The target is ribonuclease VapC from bacteria.

Target sequence: MIAIDTNVLVRFLTQDDPDQARAATNLMNGLGESDPGFVCREVVVELVWVLERAYGFGRSDVARALEGLLSAAEIVVEAADDVGRTAFRYREGGFGFADLMIAAAARRQDAVPLVTFDRKAARIPGVELLTH

Starting nanobody, numbered sequentially along the chain: QVQLQESGGGLVQPGGSLRLSCAASGFTFSDYPMYWVRQAPEKGLEWVSVISSDGSETYYKDSVKGRFTVSRDNAKNTLYLQMNSLKPEDAAQYYCARIDLGFGFGPGTIYRGQGTQVTVSS

A model of the two together, with the target as the first chain:
């Protein structure tokens, strides 16, 4: 089992660099259920940010890409249940993907409420605004 | 069928300016973010700039930031790149592009035209 970094996923999903995209595609096609690729939570969060901010994709497109990775037998996503629920909530709008993942991690640890200065993020269930 | 046609390239001196255009057809142009990418001799394809579907957000490669400006006219299905203060390292074949993001464990697809050549020489 190998780990897959953000830029490999970006090349595969966008095909924007022919040489690196071919290499990424060959790597992904060589994966299988008995020898999968691992995608950690940090890569998932970074991938969403890159596709939104560097590539200008909307939430629906980004969420669909994540759902594709989650459904693949060739890929093991760290905390896949949290990522799946977050992708669904993220597609609905109103909250950033990273904020939703942070809140999911806090809930998984039973470390609630998650405390923040971010007024928008405080509207996520289980999150509270820190005031003075 | 997606069709993209770049124009406006040419020969300029260092410090000069060019304005590239890209005519788009065969798809609903206003639904897609659009890209400028370039390819210099013996180099791979390099992204240069991206503009959101409604034109409200723009992003640039660091080496062109402050010198290049991407814009779009959705009523005319046209993408633009204003290139100022051109340098020899900006010489390349320039393409406009649409990228369809991959899904279902499939690769993405990039659509681009034939490109337009920008040459910078003293």
């Amino acid at each position: 089992m190998i780990a897959i970094d953000t830029n490999v996923l970006v090349r595969f999903l966008t095909q924007d660099d022919p040489d690196q995209a071919r290499a990424a595609t060959n790597l992904m096609n060589g994966l299988g259920e008995s020898d999968p690729g691992f995608v950690c939570r940090e890569v998932v969060v970074e991938l969403v940010w890159v596709l939104e901010r560097a590539y200008g994709f909307g939430r629906s497109d980004v969420a669909r890409a994540l759902e594709g990775l989650l459904s693949a037998a060739e890929i093991v996503v760290e905390a896949a249940d949290d990522v799946g629920r977050t992708a669904f909530r993220y597609r609905e709008g109103g909250f950033g993907f990273a904020d939703l993942m942070i809140a999911a991690a806090a809930r998984r640890q039973d470390a609630v409420p998650l405390v923040t200065f971010d007024r928008k993020a405080a509207r996520i269930p289980g999150v509270e605004l820190l005031t003075h | 069928q997606v069709q993209l046609q770049e124009s406006g390239g040419g020969l300029v001196q260092p410090g000069g300016s060019l304005r590239l255009s890209c005519a788009a057809s065969g798809f609903t142009f206003s639904d897609y973010p659009m890209y400028w990418v370039r390819q210099a001799p013996e180099k791979g394809l390099e992204w240069v700039s991206v503009i959101s579907s409604d034109g409200s957000e723009t992003y640039y490669k660091d080496s062109v930031k402050g010198r290049f400006t991407v814009s779009r006219d959705n009523a005319k299905n046209t993408l633009y790149l204003q290139m100022n203060s051109l340098k020899p390292e900006d010489a390349a074949q320039y393409y406009c592009a649409r990228i369809d993001l991959g899904f279902g464990f499939g690769p993405g697809t990039i659509y681009r035209g034939q490109g337009t050549q920008v040459t910078v020489s003293s």

All structures and binding outcomes here are computational predictions, and none has been measured.

Design 1. What does V50Y, in the binder's CDR2, do to the starting sequence?

Result: Predicted affinity falls. V50 rests against target Y55, whereas the tyrosine variant cannot be placed reliably on the target. A large ring may not fit so close to Y55. The starting sequence remains the parent.

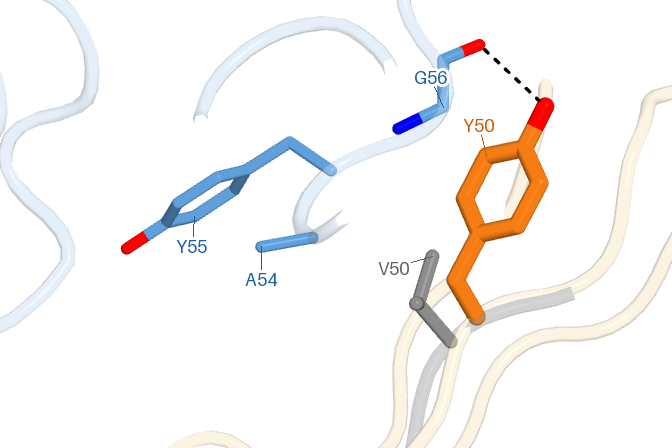
V50Y near target A54, Y55 and G56, with the old side chain gray, the new one orange and target residues blue. The close-ups each come from a single predicted structure, whose polar contacts are dashed; a bond that most other predictions lack is treated as absent in the text.

Design 2. How does F105I, in CDR3, compare with the parent sequence?

Result: It is a better predicted binder and becomes the parent. F105 lies against target M28, A72, E74 and I75. Isoleucine keeps only E74, while binder F103 gains a contact with target G68. The smaller residue may let the loop settle differently, though the contacts alone do not explain the gain.

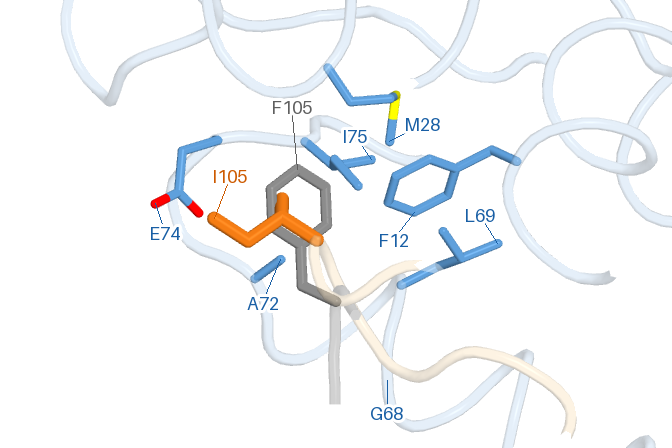
F105I with target F12, M28, G68, A72, E74 and I75.

Design 3. What happens when CDR2 and CDR3 change together in V50A+S52N+I105M?

Result: Predicted affinity rises, and all three mutations are carried forward. A50 only grazes target A54 and Y55, but N52 reaches target G56, where serine had no stable partner. M105 regains target M28, A72 and I75 while keeping E74. A flexible, nonpolar side chain plausibly suits this largely hydrophobic patch, but no single mutation can be credited.

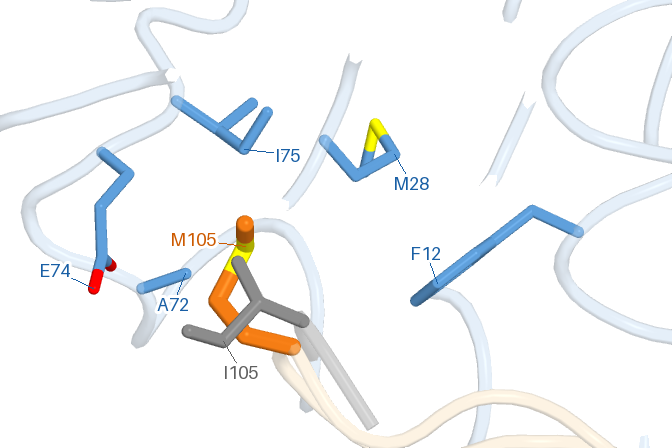
I105M with target F12, M28, A72, E74 and I75.

Design 4. How does E57N+G102Y+M105F fare?

Result: Predicted affinity is about unchanged, so the parent sequence stays. Binder position 57 makes no lasting contact either way. F105 spreads over a wider hydrophobic surface, including target L9, F12, L13 and L69. However, the backbone hydrogen bonds from binder 102 to target L13 and from binder G108 to target F12 disappear. Binder L101 also loses target L51, and F103 loses target G68. Gains and losses may cancel.

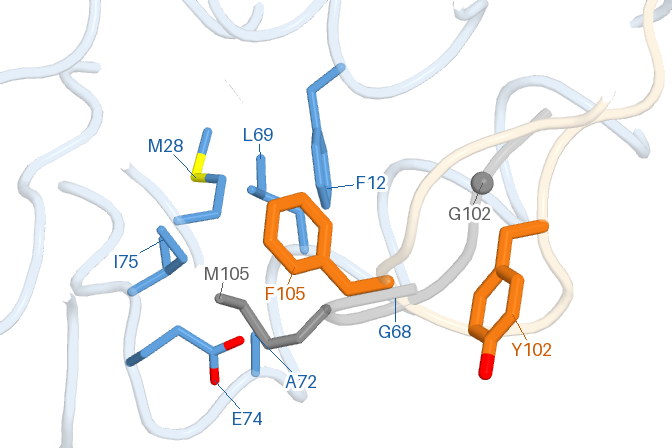
G102Y+M105F with target F12, M28, G68, L69, A72 and I75.

Design 5. What is the effect of I110F, in CDR3?

Result: This design is superior by the score and becomes the parent. Both side chains lie against target Q15 and D16, and binder M105 now also reaches target L31. The flat ring may cover this polar target loop more fully than isoleucine does.

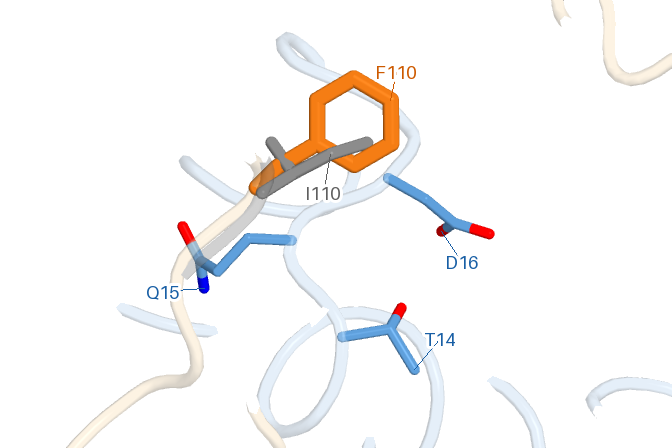
I110F beside target T14, Q15 and D16.

Design 6. What follows from L101Y, also in CDR3?

Result: Predicted affinity falls sharply, and leucine is kept. L101 nestles among target L13, L51, F57 and D61, while the variant has no dependable bound model. This mostly hydrophobic pocket probably cannot accommodate a bulky ring with a polar hydroxyl.

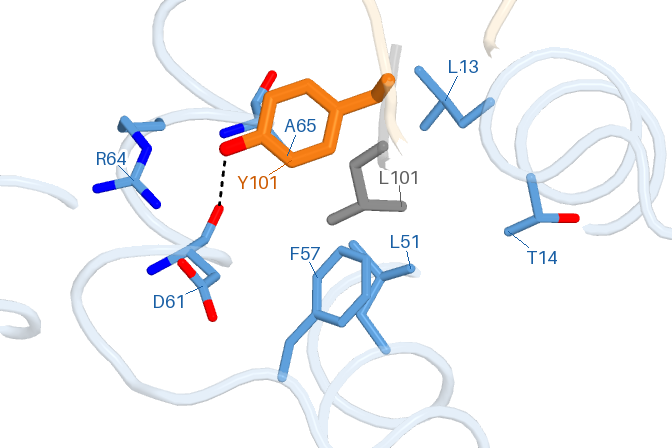
L101Y with target L13, L51, F57, D61, R64 and A65.

Design 7. Where does the CDR3 combination G102L+M105V+F110Y rank?

Result: It is a far poorer predicted binder and is set aside. In the parent sequence, G102 hydrogen-bonds to the backbone of target L13, M105 covers the patch around target M28, and F110 meets target Q15 and D16. The variant yields no trustworthy complex, so the loss cannot be traced to one mutation.

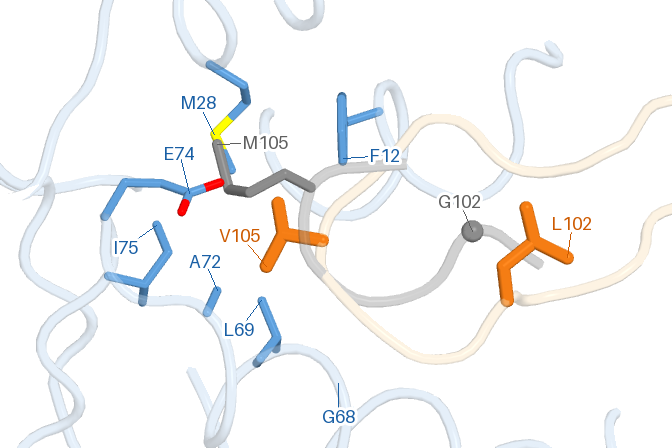
G102L+M105V with target F12, M28, G68, A72, E74 and I75.

Design 8. How does L101M compare with the parent sequence?

Result: It is inferior by the score, so L101 stays. Methionine keeps target L13, L51, F57 and D61 and adds A65, while binder M105 loses target L31. Leucine's compact, branched shape may fit the pocket better, with less flexibility to give up on binding.

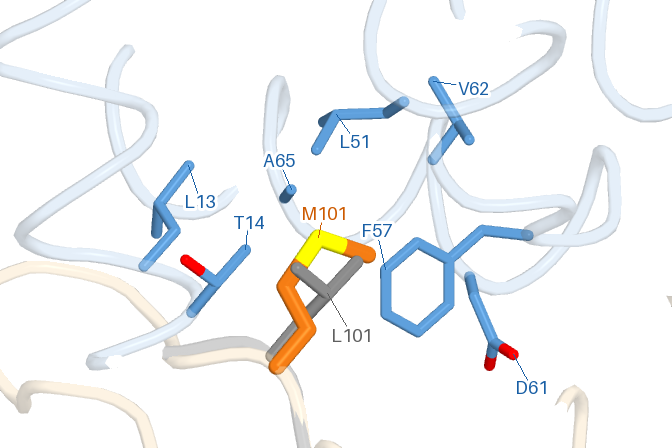
L101M among target L13, L51, F57, D61 and A65.

Design 9. What does G108D do in CDR3?

Result: Predicted affinity falls steeply, and glycine is retained. G108 forms a backbone hydrogen bond with target F12, but with aspartate no convincing binding arrangement emerges. Such a close approach between backbones probably leaves little room for a side chain, especially a charged one.

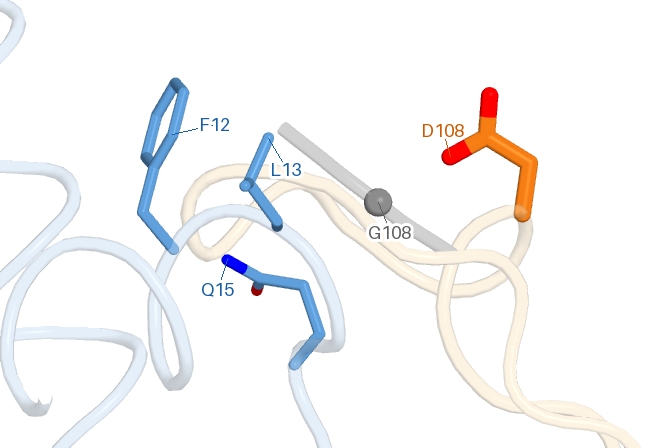
G108D laid onto the earlier design's pose, with target F12, L13 and Q15.

Design 10. How does the binder respond to P33Q, in CDR1?

Result: It becomes a poorer predicted binder, and the mutation is dropped. P33 sits against target G56 and F57. Glutamine instead hydrogen-bonds to the backbone of target Y55 and G56, while binder Y59 loses target R53 and M105 loses target L31. The new bonds apparently do not repay the lost packing.

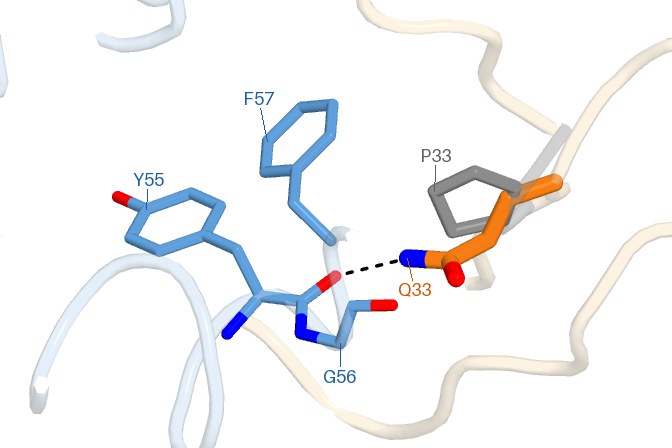
P33Q beside target Y55, G56 and F57.

Design 11. What comes of M105P?

Result: Predicted affinity falls, leaving the parent sequence in place. Methionine spans target M28, L31, A72, E74 and I75, whereas proline merely brushes F12 and E74. Its short ring probably cannot reach across the patch and may also constrain the loop.

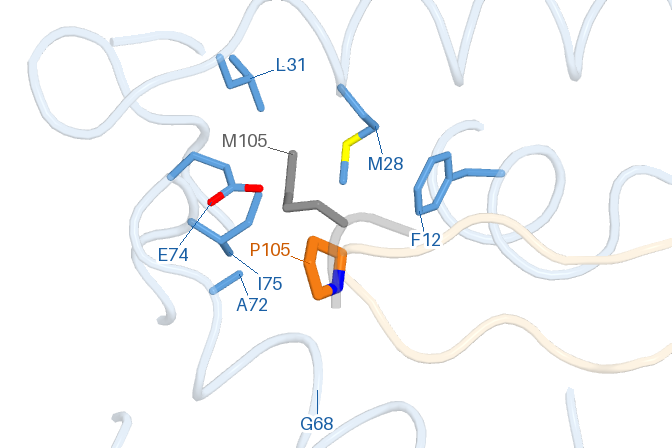
M105P with target F12, M28, L31, A72, E74 and I75.

Design 12. What happens when Y59F removes a hydroxyl from CDR2?

Result: Predicted affinity rises, and this design becomes the parent. The ring stays against target R53 and G56 but gives up its hydrogen bond to the backbone of target E52. Meanwhile, binder E57 gains a salt bridge with target R53. Losing the hydroxyl may allow a small shift that brings the charges together.

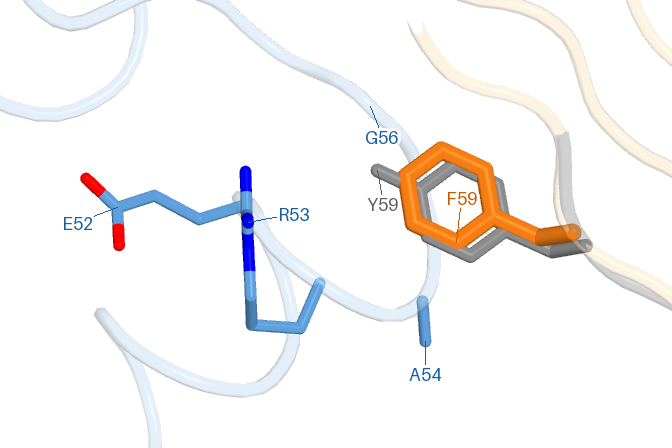
Y59F beside target E52, R53, A54 and G56.

Design 13. How does F59Y+M105F+F110I, which restores three starting residues, fare?

Result: It is far inferior by the score and is not kept. Y59 touches target G56 but no longer R53, and binder E57 loses its salt bridge. F105 lacks methionine's contact with target L31, binder F103 loses target G68, and I110 still meets target Q15 and D16. The drop agrees with the separate gains from Y59F and I110F, though each mutation's share is unknown.

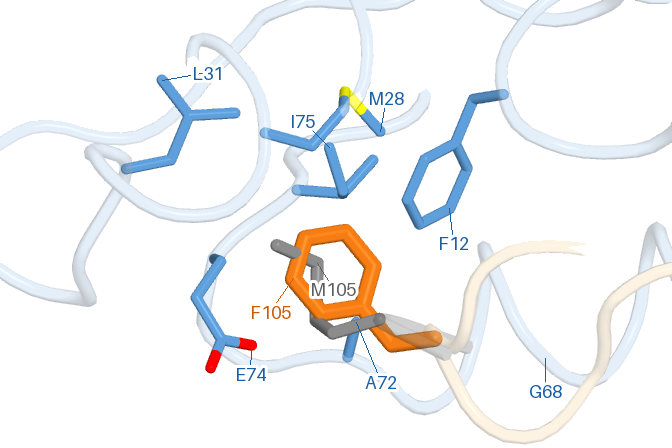
M105F with target M28, L31, G68, A72, E74 and I75.

Design 14. What is the effect of L101P?

Result: The design is a much poorer predicted binder, so leucine remains. L101 contacts target L13, L51, F57 and D61, while the proline variant cannot be positioned with any certainty. Proline probably underfills the pocket and may distort the backbone next to binder G102.

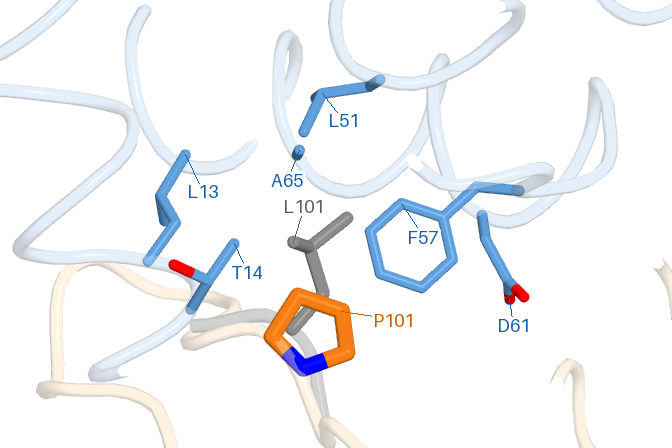
L101P with target L13, L51, F57, D61 and A65.

Design 15. What does M105V do on its own?

Result: Predicted affinity falls, and methionine stays. Valine touches only target E74, giving up M28, L31, A72 and I75. Shorter reach is a plausible cause but an incomplete one, since isoleucine also touches only E74 and outranks phenylalanine in design 2.

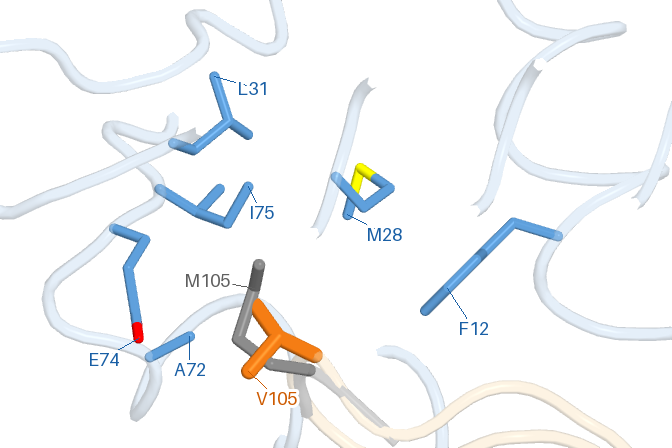
M105V with target M28, L31, A72, E74 and I75.

The best overall is design 12, a far better predicted binder than the starting nanobody, with a confidently modelled interface. It differs from the start by V50A+S52N+Y59F+F105M+I110F.

Its sequence: QVQLQESGGGLVQPGGSLRLSCAASGFTFSDYPMYWVRQAPEKGLEWVSAINSDGSETFYKDSVKGRFTVSRDNAKNTLYLQMNSLKPEDAAQYYCARIDLGFGMGPGTFYRGQGTQVTVSS

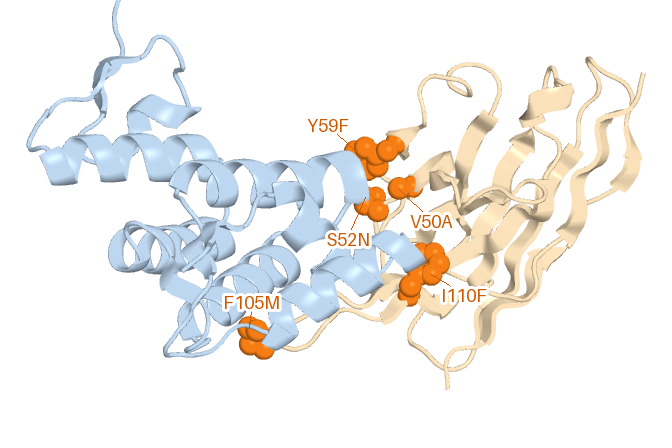
The whole final complex, with the target pale blue, the binder pale orange and side chains that differ from the start as orange spheres.

Against this target, the predictions favor a largely hydrophobic CDR3 that lies close to the target backbone. Binder position 101 prefers leucine in the pocket formed by target L13, L51 and F57, with I99, F103 and P107 supplying further packing. Glycines 102 and 108 hydrogen-bond to the backbone of target L13 and F12, although G102Y is tolerated in one combination. At 105, methionine spans the patch around target M28 and outranks valine and proline, but it is never compared alone with isoleucine or phenylalanine. At 110, phenylalanine is preferred to isoleucine against target Q15 and D16.

Around target R53 to F57, the predictions favor binder P33 and F59, with E57 available to pair with target R53. Binder Y35, never varied, holds target Y55, while A50 and N52 are supported only as part of a combination. The predictions argue against tyrosine at 50, glutamine at 33, aspartate at 108, and methionine or especially tyrosine and proline at 101. They reward apparent fit more consistently than extra contacts or hydrogen bonds.